# Tuning a helical minibinder against a PIN family protein

The starting design is a 63-residue minibinder with three helices, set against a putative PIN family toxin from a Pseudomonadota toxin-antitoxin system.

Target: MKAMLLDTNVLVAALSSARGASYALLQAVASARLRMVASPAVWLEYESVLKRDEIRALHGFSVDQVDAFLSALAVWVEPVILHYIWRPQLRDPGDEMVLEAAVNARVHALVTCNVRDFSMVAPRFSLAVKTPAQALAFLEDAL

Starting binder: LKELKIPDKELVKAYWQAVADGDEKRAKELYEEMASDKEFYDTFPDVLEVIEEKTELREKKNQ

Structure prediction before any mutation:
Amino acid sequence: MKAMLLDTNVLVAALSSARGASYALLQAVASARLRMVASPAVWLEYESVLKRDEIRALHGFSVDQVDAFLSALAVWVEPVILHYIWRPQLRDPGDEMVLEAAVNARVHALVTCNVRDFSMVAPRFSLAVKTPAQALAFLEDAL
Amino acid sequence: LKELKIPDKELVKAYWQAVADGDEKRAKELYEEMASDKEFYDTFPDVLEVIEEKTELREKKNQ
């Protein structure tokens, strides 16, 4: 079964529309077709970003609803323990945390809406970076 | 409408703190508490249905 780390913007997209590939990836998690992984740092980033006023304006859910979403999701998420620590490779600390967790978990893909944020650095770690649509197609090709 | 049974927020927070601390035994105990009832385990699909309903209504309003 494929393991993936979802960048925070994938969760934002999934909460913003049920018609997109990001939401379909969460359905795959809920049906045990996809292994979602996260580190403690990535999990805190999910909470912080999803609760920002400008982000809530995009997805339309309250702080309490974000808490409910994350608490329900947590049962399905596999924890990643960080074994490798290196000098920062990226400007955005949130992107750095996502990269770090994806590499340490040896995921089949890091999934993000913004592949360019990771495209220059990911090859150094032999890390596949996919959009939500590419990740969904990847799951379908796997059987 | 069915009431959703969701793990307590503070329990989930304690779980991720135990993971961060490298306290594998405590993290396992807390995870088992979060997932101890099959009803908790099944809740996320129900949460996705609520999300689907709300986002479809919002998209119609934005048209």

All structures here are models, and the effects on binding are computed estimates that no experiment has checked.

Helix 3 of the binder supplies the longest stretch of interface. Its F44 sits among the target's L26, A30, F69, A72, L73 and W76, while L48 and I51 continue a hydrophobic stripe toward the target's Y23 and F61. The helix ends in polar contacts with the target's S16 to R19. Helix 1 lays W16 and V19 over the target's P40 and P79, and helix 2 touches the target's V75.

## A20G and E59K

Together, A20G and E59K are predicted to be harmless. Glycine gives up most of alanine's contact with the target's P40. Lysine replaces a hydrogen bond to the target's S17 and a salt bridge to its R19 with a close approach of two positive charges. The binder's E56 now pairs with R19, which may compensate. The starting design stays.

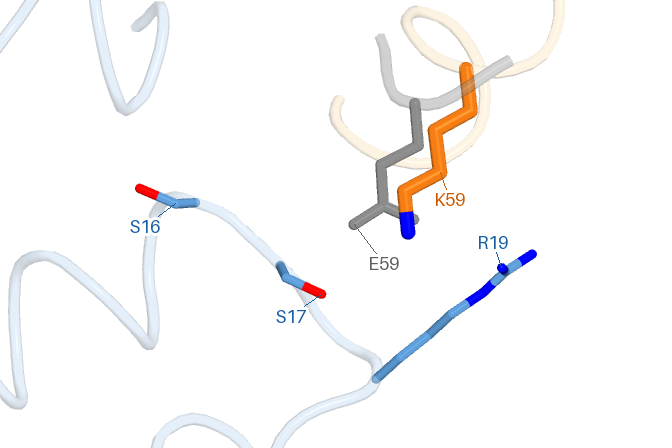
E59K near the target's S16, S17 and R19, with the old side chain gray, the new one orange and target residues blue. Dashes in these pictures mark polar contacts in a single prediction; the discussion ignores those that don't recur across predictions.

## A35T and E59D

The mutant with A35T and E59D is predicted to be neutral and is not kept. Threonine, like alanine, only grazes the target's V75. Aspartate retains the negative charge but is one carbon shorter, and it hardly reaches the target's S17 and R19. Those polar links seem dispensable.

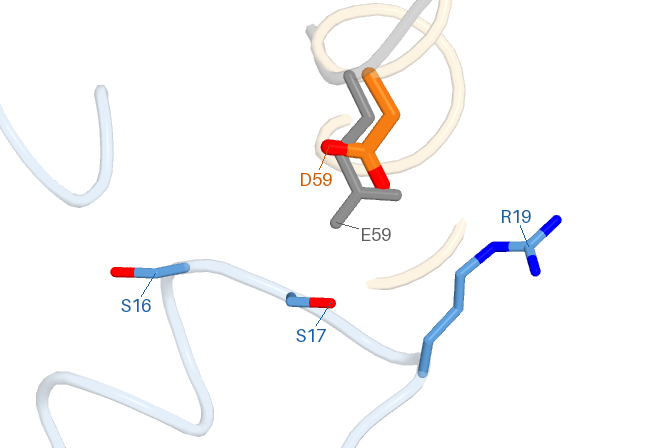
E59D beside the target's S16, S17 and R19.

## A20P and P45R

Combining A20P with P45R is predicted to be harmful, so both are dropped. The new proline still touches the target's P40, but it lacks a backbone NH and could strain helix 1. Arginine, in helix 3, loses most of the old contact with the target's A30 and brings a charge to a nonpolar patch. Either change could be responsible.

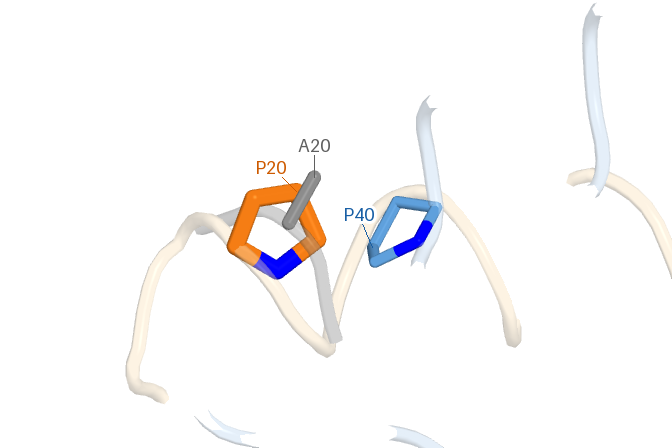
A20P next to the target's P40.

## K9R

K9R is predicted to leave stability about the same. Arginine keeps lysine's salt bridge to the target's D67 and adds one to the target's E47. It also remains near the target's positive K51, and that repulsion or the cost of shedding water may offset the gain. Lysine stays.

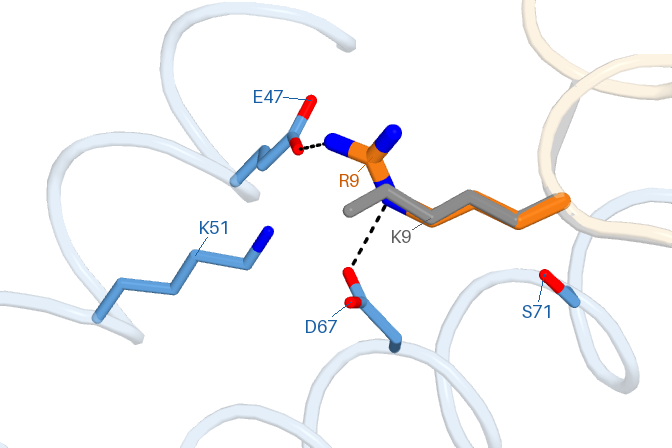
K9R with the target's E47, K51, D67 and S71.

## T43V

The prediction for T43V is neutral, and threonine is retained. Valine has nearly the same shape, with a methyl in place of the hydroxyl. Both only brush the target's A72, so the extra hydrophobicity probably has little to work against.

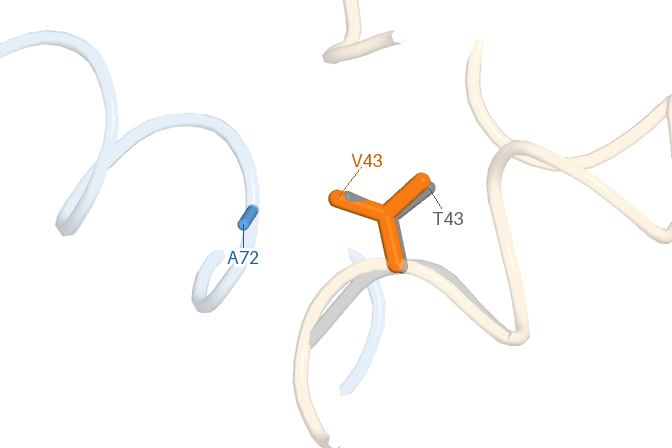
T43V beside the target's A72.

## E59K

By itself, E59K is predicted to be harmless. Lysine lies against the target's R19 despite their like charges, and the binder's E56 again takes over the salt bridge. This end of helix 3 appears to have interchangeable ways of meeting the target. The best design so far is still the original.

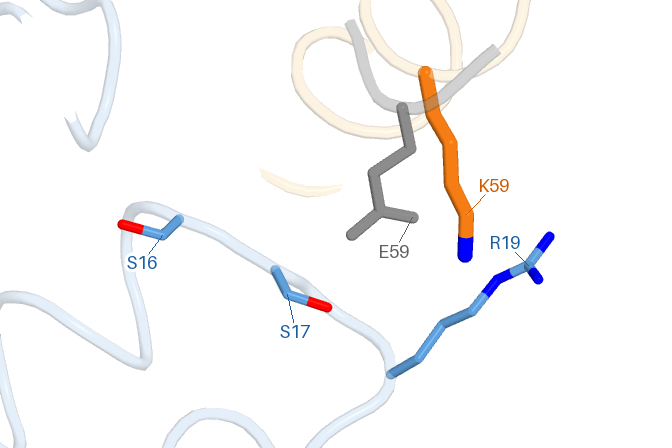
E59K with the target's S16, S17 and R19.

## K13R and R58K

K13R with R58K is predicted to have little effect, and neither is adopted. Position 13 goes from no lasting contact to a salt bridge with the target's E47, though it also nears the target's positive K51. At binder position 58, the hydrogen bond moves from the backbone of the target's S16 to that of the target's L58, apparently an even trade.

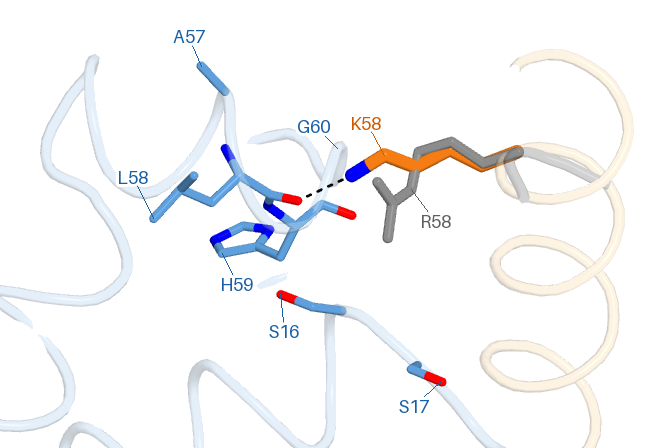
R58K among the target's S16, S17, A57, L58, H59 and G60.

## F44W and L48E

Making both F44W and L48E is predicted to be harmless. The bulkier tryptophan keeps the target's A30, F69 and L73 but loses L26, A72 and W76. Glutamate stays against the target's Y23 and Q27, giving up L26 and a backbone hydrogen bond to Y23. The contacts don't explain why these losses cost so little. F44 and L48 remain.

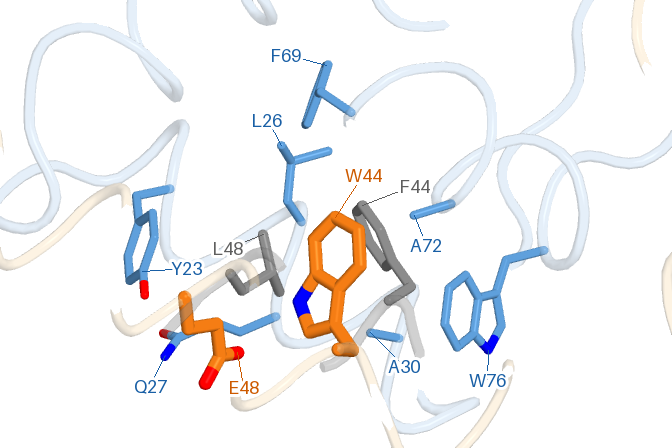
F44W and L48E against the target's Y23, L26, Q27, A30, F69, A72 and W76.

## K54P and R58L

K54P and R58L are predicted to be neutral as a pair, and are set aside. Lysine had touched the target's F61 and hydrogen bonded to its G60 and Q65, while arginine had bonded to its S16. Neither replacement holds a contact. The binder shifts, pulling its F44 off several partners but bringing its D46 to the target's Y23 and its V47 to the target's A30, which may make up the difference.

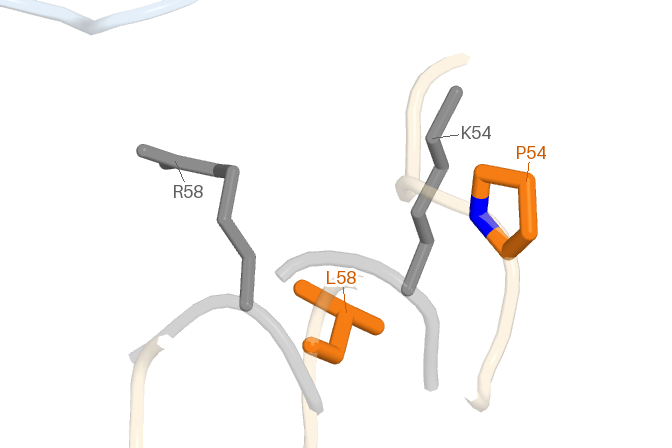
R58L and K54P, with the old binder laid onto the new pose and no target residue close enough to draw.

## I51M and E52D

No real shift in stability is predicted for I51M plus E52D. Flexible methionine keeps the target's L15, F61 and F69 but lets go of Y23, which the new aspartate touches along with A18. The pocket seems to accept another hydrophobic shape. The starting design carries on.

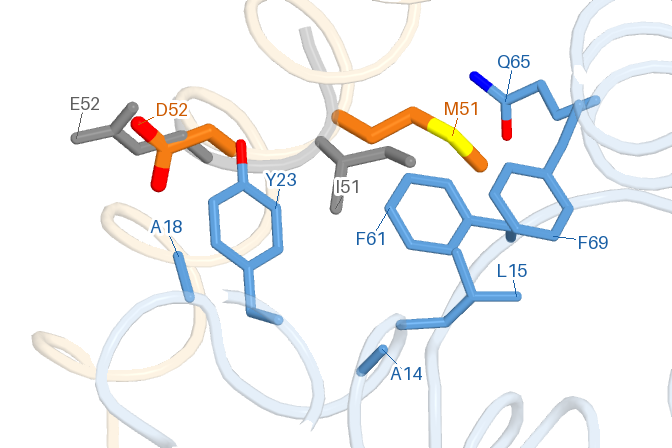
I51M and E52D with the target's A14, L15, A18, Y23, F61, Q65 and F69.

## I51V and E53Q

The combination of I51V and E53Q is predicted to stabilize the complex, and it becomes the best design so far. The smaller valine keeps the target's L15, Y23 and F61 while losing F69. Position 53 has no steady partner before or after, so removing its charge would presumably act indirectly. Nearby, the binder's K54 and T55 swap some contacts, but none of this clearly explains the gain.

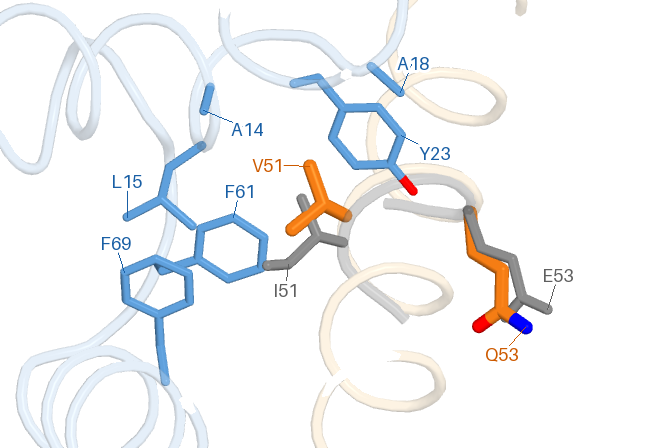
I51V and E53Q near the target's A14, L15, A18, Y23, F61 and F69.

## K9H and R58H

Introducing K9H and R58H is predicted to destabilize the complex severely, and both are rejected. Histidine is shorter than either original and mostly uncharged at neutral pH. Position 9 loses all contact with the target's D67, including the salt bridge. Position 58 loses hydrogen bonds to the backbone of the target's S16 and H59 and only skims G60. Since R58L was tolerated in another pair, position 9 is a plausible cause, though it is not isolated.

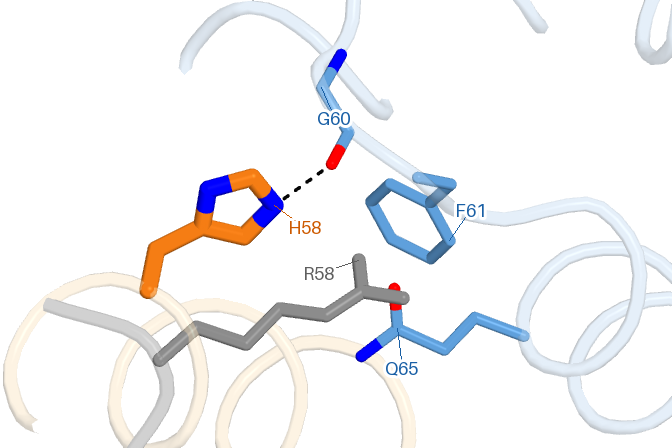
R58H with the target's G60, F61 and Q65, the old binder laid onto the new pose.

## D8N and V51I

D8N together with V51I is predicted to be helpful, and both carry forward alongside E53Q. The restored isoleucine adds the target's S17 and A18 to valine's contacts. Position 8 has no steady partner in either form, but the loop around it gains some: the binder's L4 meets the target's Q65 and A68, and its I6 meets the target's D64. Valine was evidently not essential to the earlier gain, and the credit for this one can't be divided.

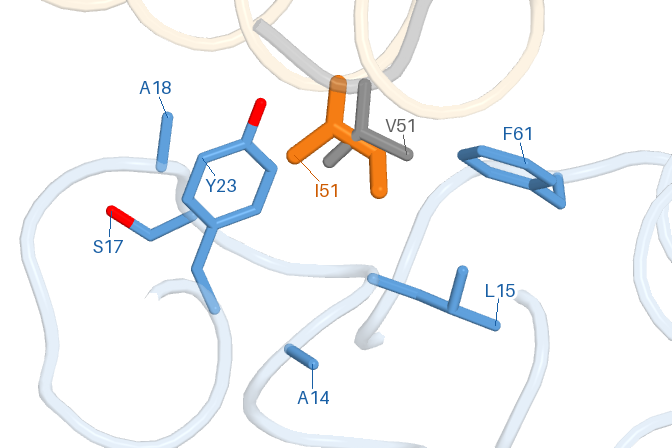
V51I among the target's A14, L15, S17, A18, Y23 and F61.

## I6Y and V47M

For I6Y with V47M, the predicted effect is neutral, so neither is kept. Tyrosine holds the target's D64 and A68 but not D67, and the binder's L4 loses its contacts. Methionine touches the target's F61 and F69 just as valine did. Gains elsewhere, including a salt bridge from the binder's E52 to the target's R19, may balance the losses.

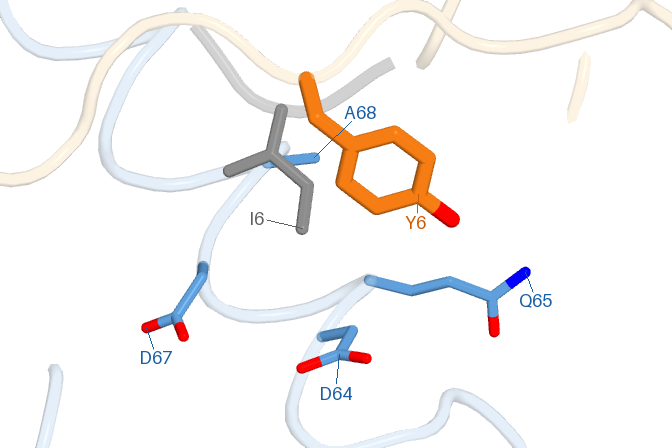
I6Y beside the target's D64, Q65, D67 and A68.

## V19T and E56D

V19T paired with E56D is predicted to be very harmful, and the mutant is discarded. Valine spanned the target's P40 and P79, whereas threonine keeps only P40. Aspartate actually forms a salt bridge with the target's R19, which glutamate hardly reached. A hydroxyl on the nonpolar proline patch looks the likelier problem, although aspartate is also a poorer helix former.

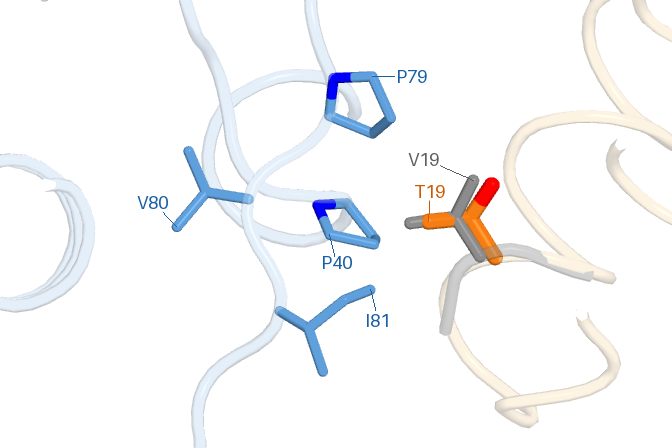
V19T with the target's P40, P79, V80 and I81.

## L4V and A35G

A large destabilization is predicted for L4V with A35G, and both are left behind. Leucine lay against the target's Q65 and A68, but the shorter valine only grazes A68. Glycine removes a marginal contact with the target's V75 and may loosen helix 2. L4 lost its contacts in the I6Y and V47M mutant without a net penalty, so that loss alone may not explain the result.

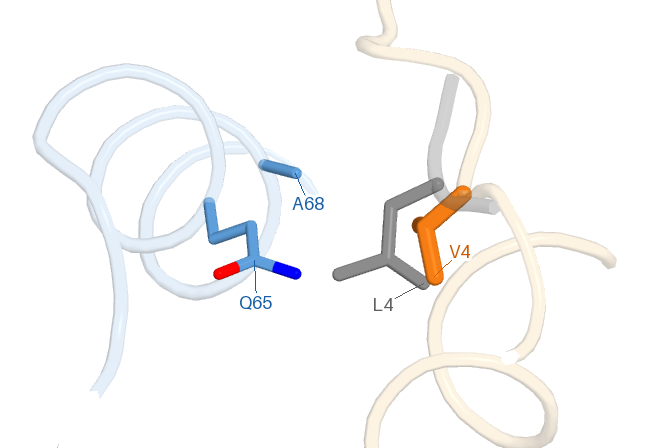
L4V near the target's Q65 and A68.

## P45F

P45F is predicted to stabilize the complex and joins the best design so far. The proline no longer had a steady target contact, whereas phenylalanine reaches the target's A30 and W76. Its ring probably extends the hydrophobic cluster around the binder's F44, and replacing proline also restores a backbone NH to helix 3. Here the gain belongs to a single change.

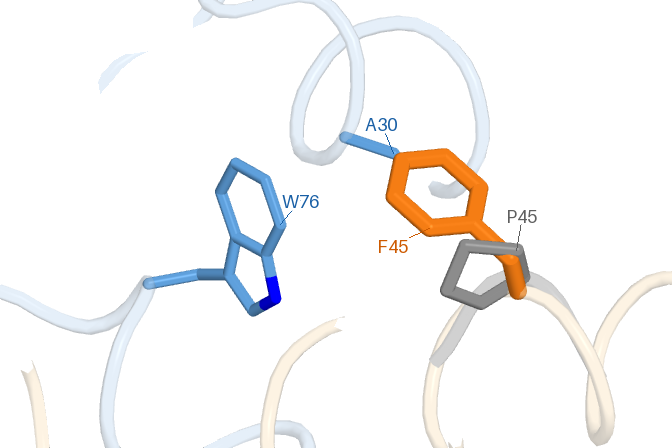
P45F against the target's A30 and W76.

## K9Q and W16I

The K9Q and W16I mutant is predicted to be harmless, but is not adopted. Glutamine turns the salt bridge with the target's D67 into a hydrogen bond and removes the like charge near the target's K51. Isoleucine keeps the target's P40 and W43 while losing A38, S39, V77 and P79. Relief at position 9 could be masking a cost at 16, or the full tryptophan footprint may be unnecessary.

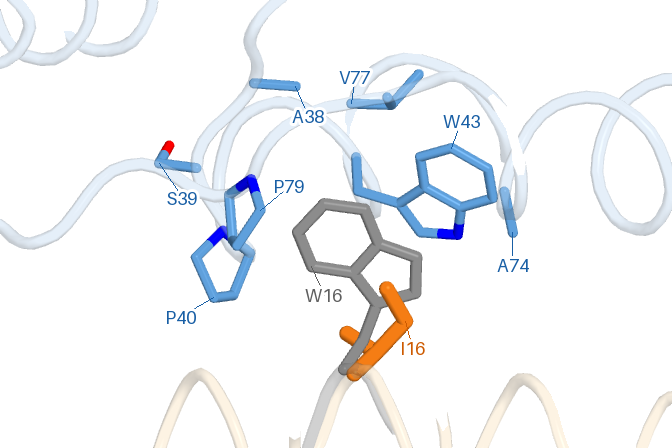
W16I with the target's A38, S39, P40, W43, A74, V77 and P79.

## F45Y and R58Q

F45Y alongside R58Q is predicted to make little difference, so F45 and R58 stay. Tyrosine keeps the target's W76 but loses A30, suggesting that a ring against W76 is the useful feature. Glutamine drops the hydrogen bond to the target's S16, another sign that this bond is optional.

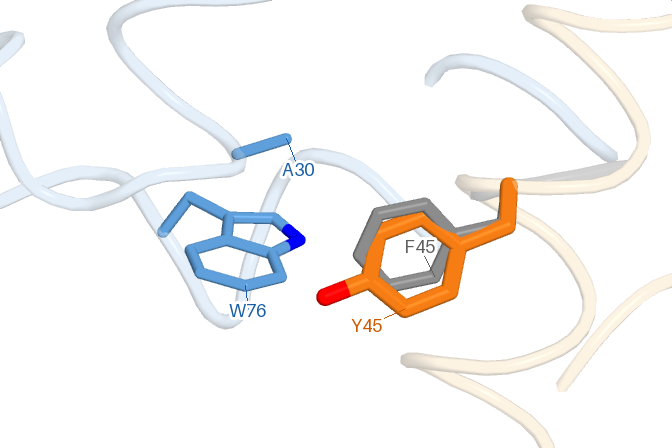
F45Y beside the target's A30 and W76.

## The resulting design

The best design overall carries D8N, P45F and E53Q, with position 51 back to isoleucine. It is predicted to be far better than the start, and its modelled interface is a confident one.

Final binder: LKELKIPNKELVKAYWQAVADGDEKRAKELYEEMASDKEFYDTFFDVLEVIEQKTELREKKNQ

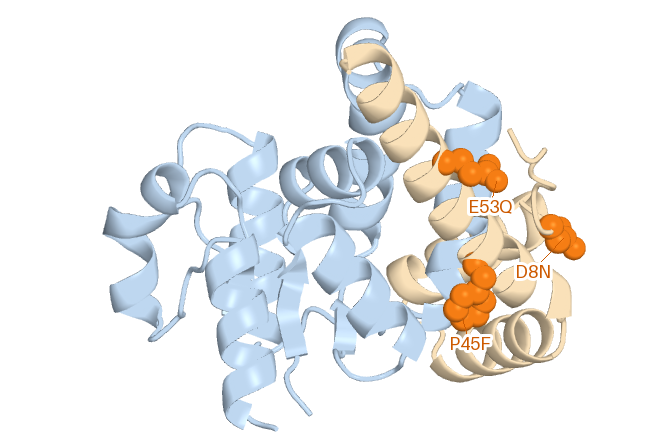
The whole final complex, with the target pale blue, the binder pale orange and side chains that differ from the start as orange spheres.

## What this target wants

The predictions favor a hydrophobic face on the binder's helix 3. That means aromatics at 44 and 45 by the target's A30 and W76, and nonpolar side chains at 47 and 51 toward its F61, with some freedom in size. Leucine at 48 covers the target's Y23 and L26, though glutamate was tolerated in a pair.

On helix 1, they favor nonpolar residues at 16 and 19 over the target's P40 and P79, and a side chain at 9 that reaches the target's D67, whether lysine, arginine or glutamine. Uncharged amides at binder positions 8 and 53 accompany predicted gains, without individual proof. Extra salt bridges at the edges bring no evident benefit.

The combinations to avoid are A20P with P45R and, more strongly, K9H with R58H, V19T with E56D, and L4V with A35G. Each is predicted to be harmful as a pair, so no single member can be blamed with certainty.